# An antibody interface on a helix-turn-helix regulator

A glutamate near the end of a short helix was the most heavily contacted residue of this site on a helix-turn-helix transcriptional regulator from Betaproteobacteria. The binder was an antibody Fv. All structures were models, and their effects on binding were computed rather than measured.

Target: METLTAAELLAALGHESRLSIFRLLVEAGPAGVTASAIGEGLGMAPATLSFHLAHLSRVGLIQGRKEGRFIRYATDYAAMDDLLAFLTRNCCQGSGDCLPRTRAADSIAKRRGSLQKTASRPGTPLTSETETP

Starting binder: VH: DVQLQESGPSLVKPSQTLSLTCSVTGDSIKDNVSSWIRKFPGNRLEYMGFVLSSRIINYNPSLKSRISITRDTSKNQYYLDLNSVTTEDTATYYCANSNKNYWGQGTLVTVSA VL: DIVLTQSPATLSVTPGNSVSLSCRASQSVSDNLHWYQQKSHESPRLLIKYATTLLSGIPSRFSGSGSGTDFTLSINSVETEDFGMYFCQQKTPDSRTFGGGTKLEIK

Computed backbone of the complex, before any changes:
């Protein structure tokens, strides 16, 4: 991810309403939420919501899909993962040791298909765990 | 036609748990904000909470210690559990689709020894 | 915690006359204020959302105005079907509260 792209994503999230929308959609999961339900959950007027959804969608942080007359929105988890990876790459003089144990990048990498048995870092992609009860 | 229908006991003893079901037809609850509201004697309305997904839940802070709102999308139902009830919980309970503004008919629940 | 104060508590009116109902918030709710009607033995019905937006199917004699802390529901030429309770509600992200209501009754 280029620095300019990361700056655009961060600028989009640097607004209270857009951050609230993004957080709600992150918590809702890949199935997503309709625009009317987002507005009701956040107490946000439809015109204001549409303006912010358009901005988040334009920069690639969320995706809308049509379901009949409604648009359902979900977080682009790959875009979120890439932004978090950009922010944390080569941290601590390249060691990574200064980051807390609970990292957003680790959480996203686990969601993207990491297996429980493959917790290696350099030279091996971290993939999601499957079949874990 | 979207319909919401409350069901459950009309009488509950103090200290017990009040449990209500909202059955929804004509629309899927997974697409909607599923709410509970109650009306006390004397015409005072109180918002109780909503569920949007298993992780997106909002409770009235005054009820937070004793309320649970859950849903079962396969049955198209959502539920209210209110623990440790007192006579002050006597009210008409409504389920509602808050984002599309559909309401159930309401059910009177009396809390009495 | 946002308190909504509705006044008057009871409003008696002869059909054909116009009325205004007040809702005051203890702090700004911007335009996130909504008006409901509830007739006897019925569920609440949303009339106006976001202070001024009339819902589809609601008669045009209803209108809403205000922003911030002071809001008004107006009914021009009250009809016999309009008698009942009227509630305001605010919906901030962390809080949702109703006013105490105004009873509109025949004079």
């Amino acid at each position: 991810m280029e620095t300019l792209t990361a700056a655009e994503l961060l600028a989009a999230l640097g607004h209270e309403s857009r951050l609230s929308i993004f957080r709600l959609l992150v918590e809702a999961g890949p199935a997503g939420v309709t625009a009317s339900a987002i507005g009701e959950g956040l107490g946000m007027a439809p015109a204001t919501l549409s303006f912010h959804l358009a901005h988040l969608s334009r920069v690639g942080l969320i995706q809308g899909r049509k379901e009949g007359r409604f648009i359902r929105y979900a977080t682009d988890y790959a875009a979120m993962d890439d932004l978090l990876a950009f922010l944390t790459r080569n941290c601590c003089q390249g060691s990574g040791d200064c980051l807390p144990r609970t990292r957003a990048a680790d959480s996203i990498a686990k969601r993207r298909g990491s297996l429980q048995k493959t917790a290696s870092r350099p030279g091996t992609p971290l993939t999601s765990e499957t079949e874990t009860p | 036609d979207v319909q919401l229908q409350e069901s459950g006991p009309s009488l509950v003893k103090p200290s017990q748990t009040l449990s209500l079901t909202c059955s929804v037809t004509g629309d899927s609850i997974k697409d909607n904000v599923s709410s509970w509201i109650r009306k006390f004697p004397g015409n005072r309305l109180e918002y109780m909470g909503f569920v949007l997904s298993s992780r997106i839940i909002n409770y009235n802070p005054s009820l937070k210690s004793r309320i649970s709102i859950t849903r079962d999308t396969s049955k198209n139902q959502y539920y209210l559990d209110l623990n440790s009830v007192t006579t002050e919980d006597t009210a008409t309970y409504y389920c509602a689709n808050s984002n599309k503004n559909y309401w159930g008919q309401g059910t009177l629940v009396t809390v009495s020894a | 915690d946002i308190v909504l104060t509705q006044s008057p508590a009871t409003l008696s009116v002869t059909p054909g006359n116009s009325v205004s109902l007040s809702c005051r918030a203890s702090q700004s709710v911007s335009d996130n204020l909504h008006w409901y009607q509830q007739k006897s033995h019925e569920s609440p019905r949303l009339l106006i959302k976001y202070a001024t937006t009339l819902l589809s199917g609601i008669p045009s004699r209803f209108s809403g105005s205000g922003s911030g802390t002071d809001f008004t529901l107006s009914i021009n030429s009250v009809e016999t079907e309009d008698f009942g309770m009227y509630f305001c509600q605010q919906k901030t992200p962390d809080s949702r509260t109703f006013g105490g209501g105004t009873k509109l009754e025949i004079k």

H: and L: mark the binder's heavy and light chains, each numbered sequentially rather than by an antibody scheme. Unprefixed residues belong to the target. At the start, that glutamate, E40, formed salt bridges with L:K91 and L:R96 and lay against H:V33, H:S98 and H:N99. Each design was compared with the parent sequence, meaning the best one so far.

## The E40 helix and its flanks

Relative to the parent sequence, H:V33->R + L:P93->V probably bound far worse. In CDR-H1, H:V33 had rested against A37 and E40, while L:P93 in CDR-L3 had only grazed L42. The mutant could not be placed reliably on the target. Arginine could complement E40 in charge, but may have been too long for this space.

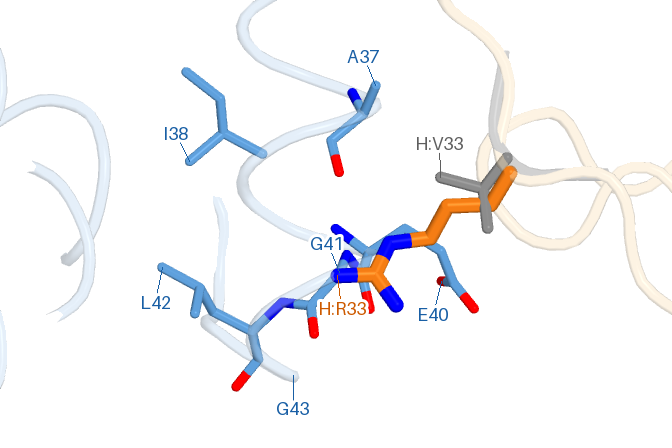
H:V33->R overlaid on the parent pose near A37 and E40, with the old side chain gray, the new one orange and target residues blue. The close-ups each come from a single predicted structure, whose polar contacts are dashed; the text goes by what most predictions agree on, which may be fewer bonds.

For H:F50->T + L:Y50->V, the predicted verdict was strongly destabilizing for binding. H:F50 in CDR-H2 had covered G41. L:Y50 in CDR-L2 had lain along M44, A45 and P46 and hydrogen-bonded to the M44 backbone. No dependable complex emerged, perhaps because small, branched side chains could not replace broad rings over residues as small as glycine and alanine.

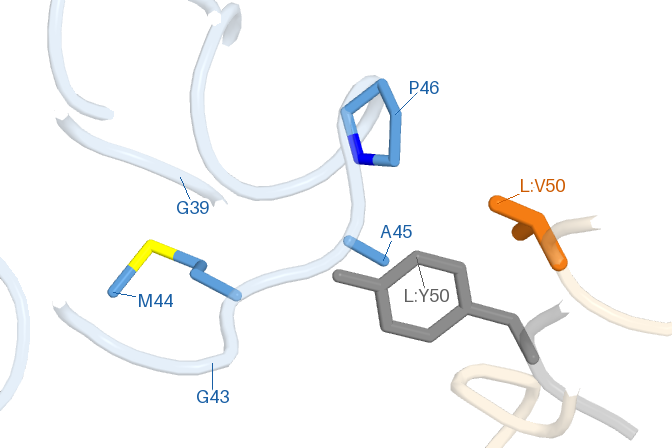
L:Y50->V beside M44, A45 and P46.

With H:I56->D + L:K91->Q, binding was expected to fall sharply, and the binding mode became uncertain. H:I56 in CDR-H2 had contacted L24, E27 and A28, so aspartate would bring negative charge to a partly nonpolar patch that already held an acid. Glutamine could not preserve the salt bridge from L:K91 to E40. Either change might have been responsible.

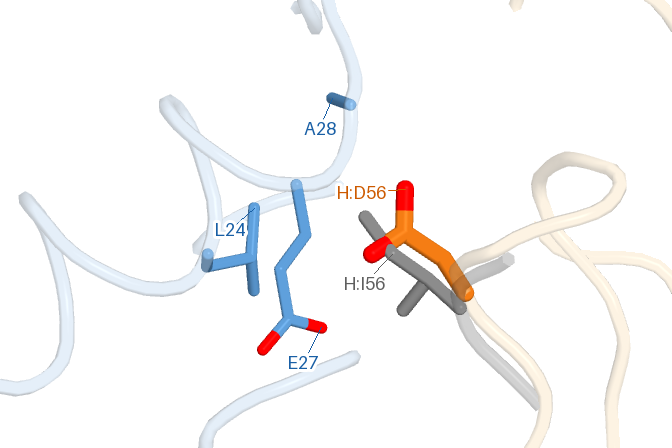
H:I56->D overlaid on the parent pose near L24, E27 and A28.

## The L24 patch and the G43–P46 segment

Introducing H:I56->L + L:Y50->D produced a steep decline in predicted binding, with no trustworthy placement. Leucine kept the hydrophobic character facing L24 and A28 but moved the branch point. Aspartate was the more drastic change, putting a small, charged group where a ring had covered M44 through P46, although the two effects were not separated.

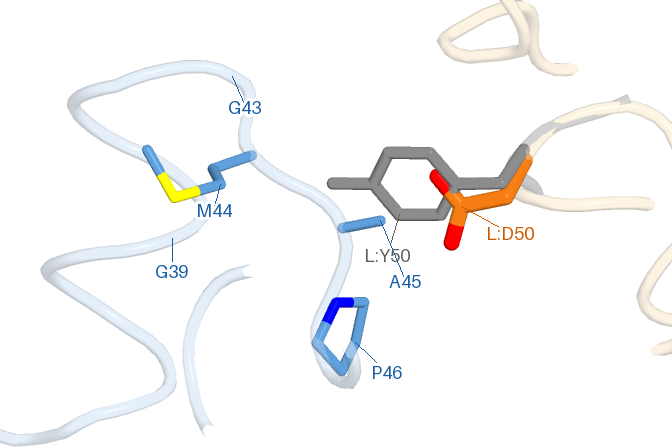
L:Y50->D overlaid on the parent pose near M44, A45 and P46.

H:I56->V + L:Y50->W rated as a gain in predicted binding and became the parent sequence. Valine, beta-branched like isoleucine, retained the contacts with L24, E27 and A28. Tryptophan gave up the hydrogen bond to M44 but spanned G43 through P46. The binder also shifted, bringing H:D31 against T34. Ring coverage therefore seemed more important than the tyrosine's hydrogen bond, though neither mutation could be credited alone.

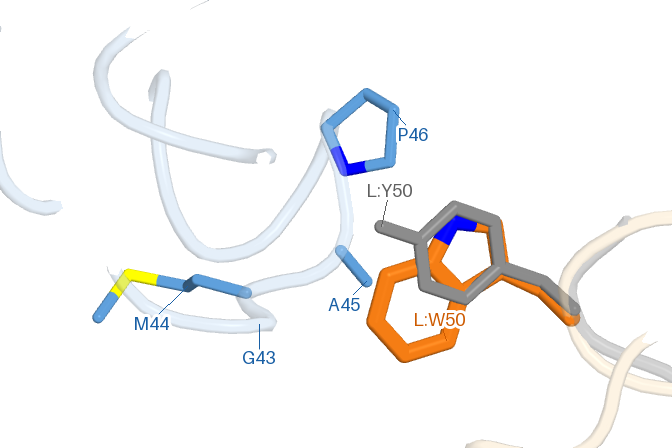
L:Y50->W along G43, M44, A45 and P46, with the old binder overlaid on the new pose.

H:I57->T + L:W50->K probably bound much more weakly than the new parent, and its position on the target was unresolved. H:I57 in CDR-H2 had made no consistent target contact. Suspicion thus fell mainly on the lysine, a flexible, charged chain replacing a flat ring over the uncharged G43–P46 segment.

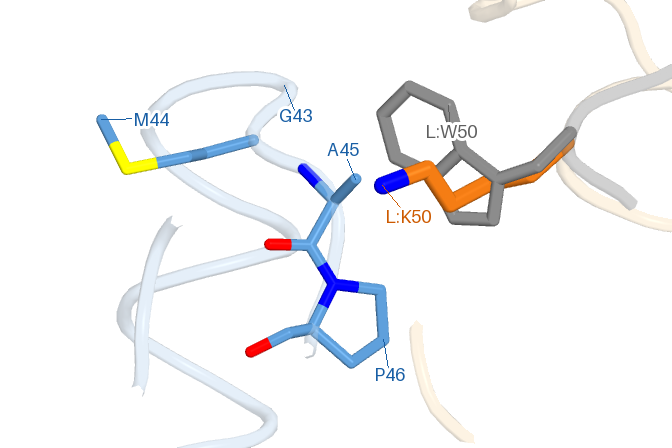
L:W50->K overlaid on the parent pose near G43, M44, A45 and P46.

## Charged partners of R72, E40 and E27

H:D31->S + L:R96->K was computed to be strongly destabilizing for binding. In a shifted complex, serine in CDR-H1 made a backbone hydrogen bond to T34 but lacked the aspartate's salt bridge with R72. In CDR-L3, L:R96 had both paired with the charge of E40 and hydrogen-bonded to the E40 and G41 backbone, whereas lysine scarcely reached E40. Positive charge alone apparently did not reproduce the contacts of arginine's longer, forked side chain.

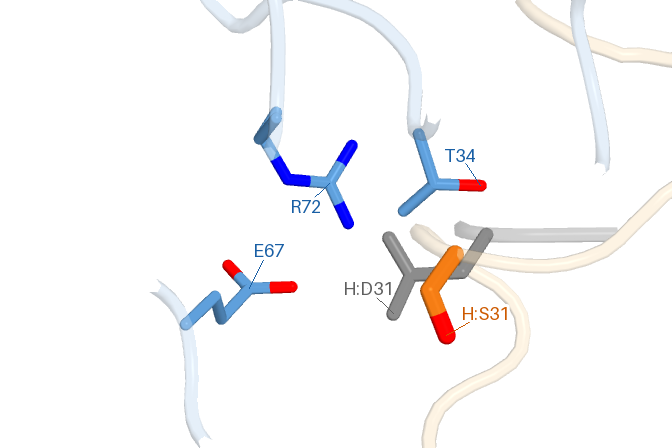
H:D31->S near T34, E67 and R72.

With H:N58->R + L:P93->E, binding was expected to increase, and both mutations were carried forward. H:N58 in CDR-H2 had lacked a stable partner, whereas arginine formed a salt bridge with E27. L:E93 settled against L42 and made a backbone-to-backbone hydrogen bond with it, plausibly helped by removal of proline, which has no amide hydrogen. The binder shifted again, and each mutation's share of the gain remained unknown.

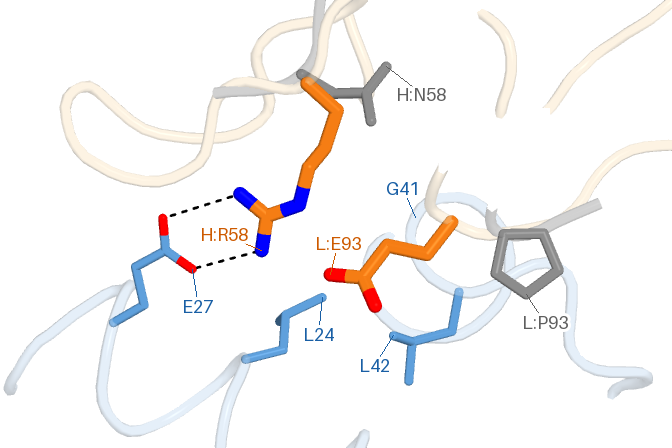
H:N58->R + L:P93->E near E27 and L42.

## The CDR-H2 tip and the surroundings of E40

Introducing H:S53->Y lowered predicted binding. The serine in CDR-H2 had brushed A28, and the tyrosine merely brushed A31, while neighboring H:S54 came to rest on A28. The large ring found little to cover, but these contacts did not clearly explain the decline.

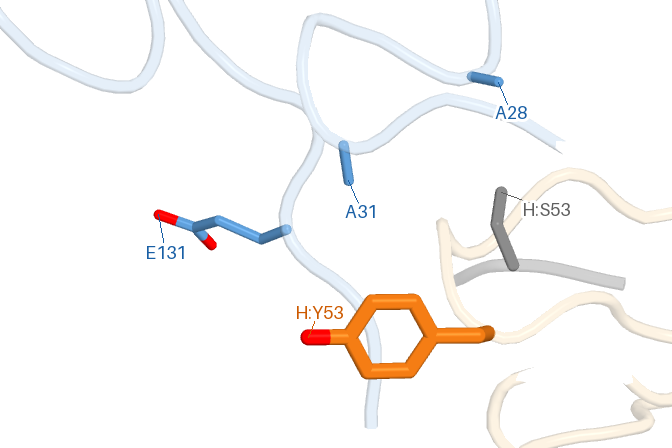
H:S53->Y near A28 and A31.

H:S98->N rated as about neutral for predicted binding and was not retained. Both small polar residues lay against E40 from CDR-H3. Elsewhere, H:D31 gained a backbone hydrogen bond to T34 and contact with F70, but approached the like-charged E67, and L:E93 lost its hydrogen bond to L42. These changes may have offset one another.

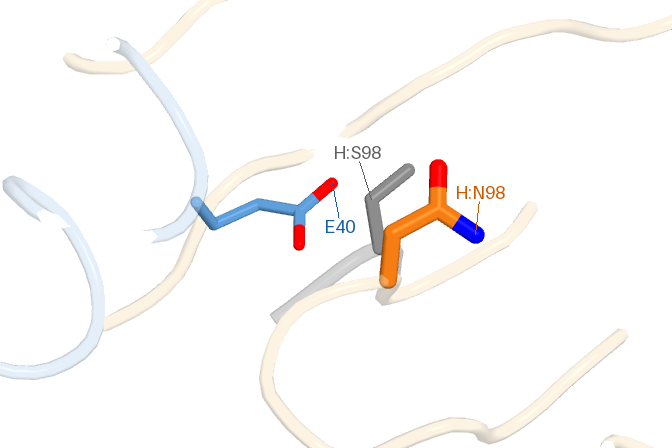
H:S98->N beside E40.

Relative to the parent sequence, H:V33->R + H:L52->W probably bound far worse. H:L52 in CDR-H2 had touched the target's V33, and H:V33 had fitted against A37 and E40. Enlarging both left no credible complex, consistent with crowding. Arginine at H:33 had now appeared in two large predicted losses, though never alone.

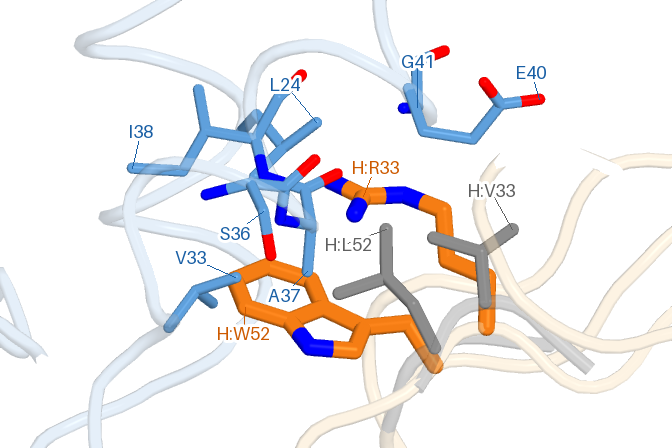
H:V33->R + H:L52->W overlaid on the parent pose near the target's V33, A37 and E40.

For H:F50->D + H:S98->Y, the computed effect was strongly destabilizing, again without a reliable binding mode. Aspartate removed the ring over G41 and introduced negative charge near E40. Tyrosine added bulk beside E40, where serine and asparagine had both fitted. Either could have disrupted the fit around this helix.

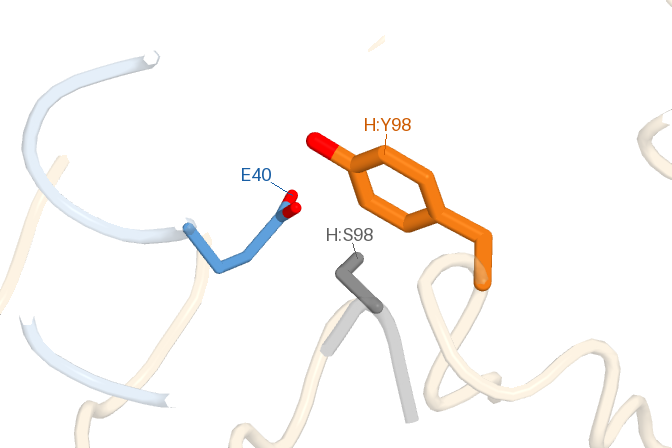
H:S98->Y overlaid on the parent pose beside E40.

With H:S54->P, binding was expected to rise, and this design became the parent sequence. Neither residue contacted the target consistently, so any benefit was probably indirect, perhaps through stiffening of CDR-H2. H:D31 gained the T34 hydrogen bond and F70 contact while nearing E67. The same changes had accompanied the neutral H:S98->N, so they did not by themselves explain the gain.

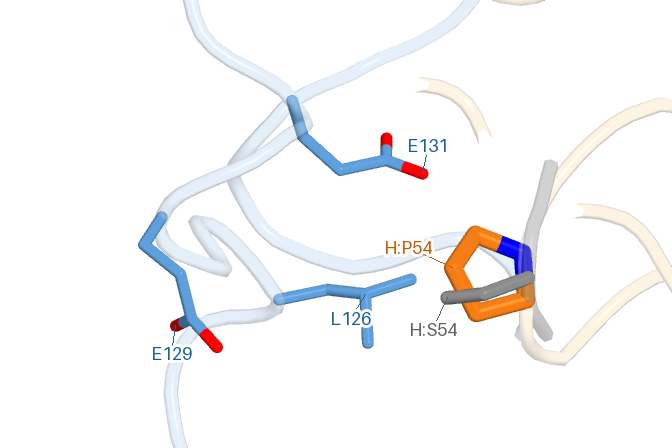
H:S54->P with target residues L126, E129 and E131.

## The light-chain face

Introducing L:W50->K + L:K91->R caused a large drop in predicted binding. In this parent, tryptophan covered G43, M44 and A45, whereas lysine reached only A45. L:R91 kept the salt bridge to E40 but lost the lysine's close packing against it. Packing also disappeared between H:D31 and both T34 and F70, and between H:N99 and S36, suggesting a looser interface overall.

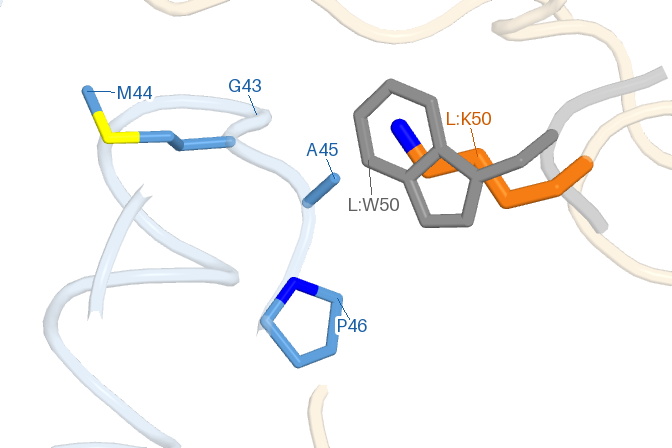
L:W50->K beside G43, M44, A45 and P46.

## The resulting interface

The best design carried H:S54->P + H:I56->V + H:N58->R + L:Y50->W + L:P93->E. It was predicted to bind far better than the starting antibody, and its interface was modelled with confidence.

Final binder: VH: DVQLQESGPSLVKPSQTLSLTCSVTGDSIKDNVSSWIRKFPGNRLEYMGFVLSPRVIRYNPSLKSRISITRDTSKNQYYLDLNSVTTEDTATYYCANSNKNYWGQGTLVTVSA VL: DIVLTQSPATLSVTPGNSVSLSCRASQSVSDNLHWYQQKSHESPRLLIKWATTLLSGIPSRFSGSGSGTDFTLSINSVETEDFGMYFCQQKTEDSRTFGGGTKLEIK

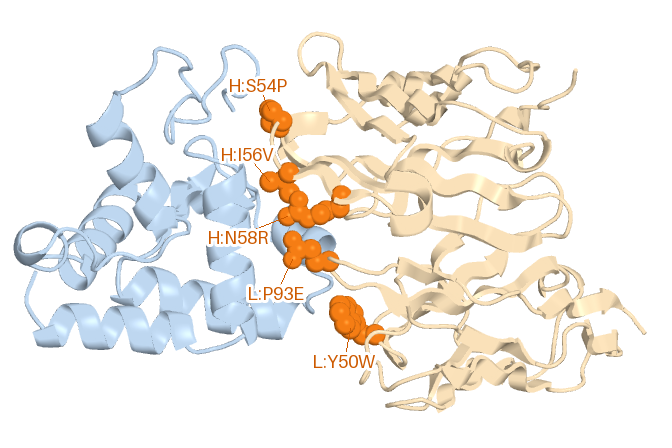
The whole final complex, with the target pale blue, the binder pale orange and side chains that differ from the start as orange spheres.

The predictions favored surrounding E40 with lysine at L:91, arginine at L:96 and compact residues at H:33 and H:98. Aromatic rings suited G41 at H:50 and the G43–A45 stretch at L:50. Around this core, the preferred design placed a beta-branched hydrophobic residue at H:56 against L24 and A28, arginine at H:58 opposite E27, aspartate at H:31 opposite R72, glutamate at L:93 against L42, and proline at H:54. Throughout the comparison of start and finish, H:N99 and L:N32 kept their hydrogen bonds to S36 and the G43 backbone.

The predictions disfavored small or charged replacements for either ring, added bulk at H:33, H:52, H:53 or H:98, an acid at H:56, and substitution of the basic residues facing E40, even with the charge preserved. Most of these preferences came from paired mutations and were therefore less certain for any single position.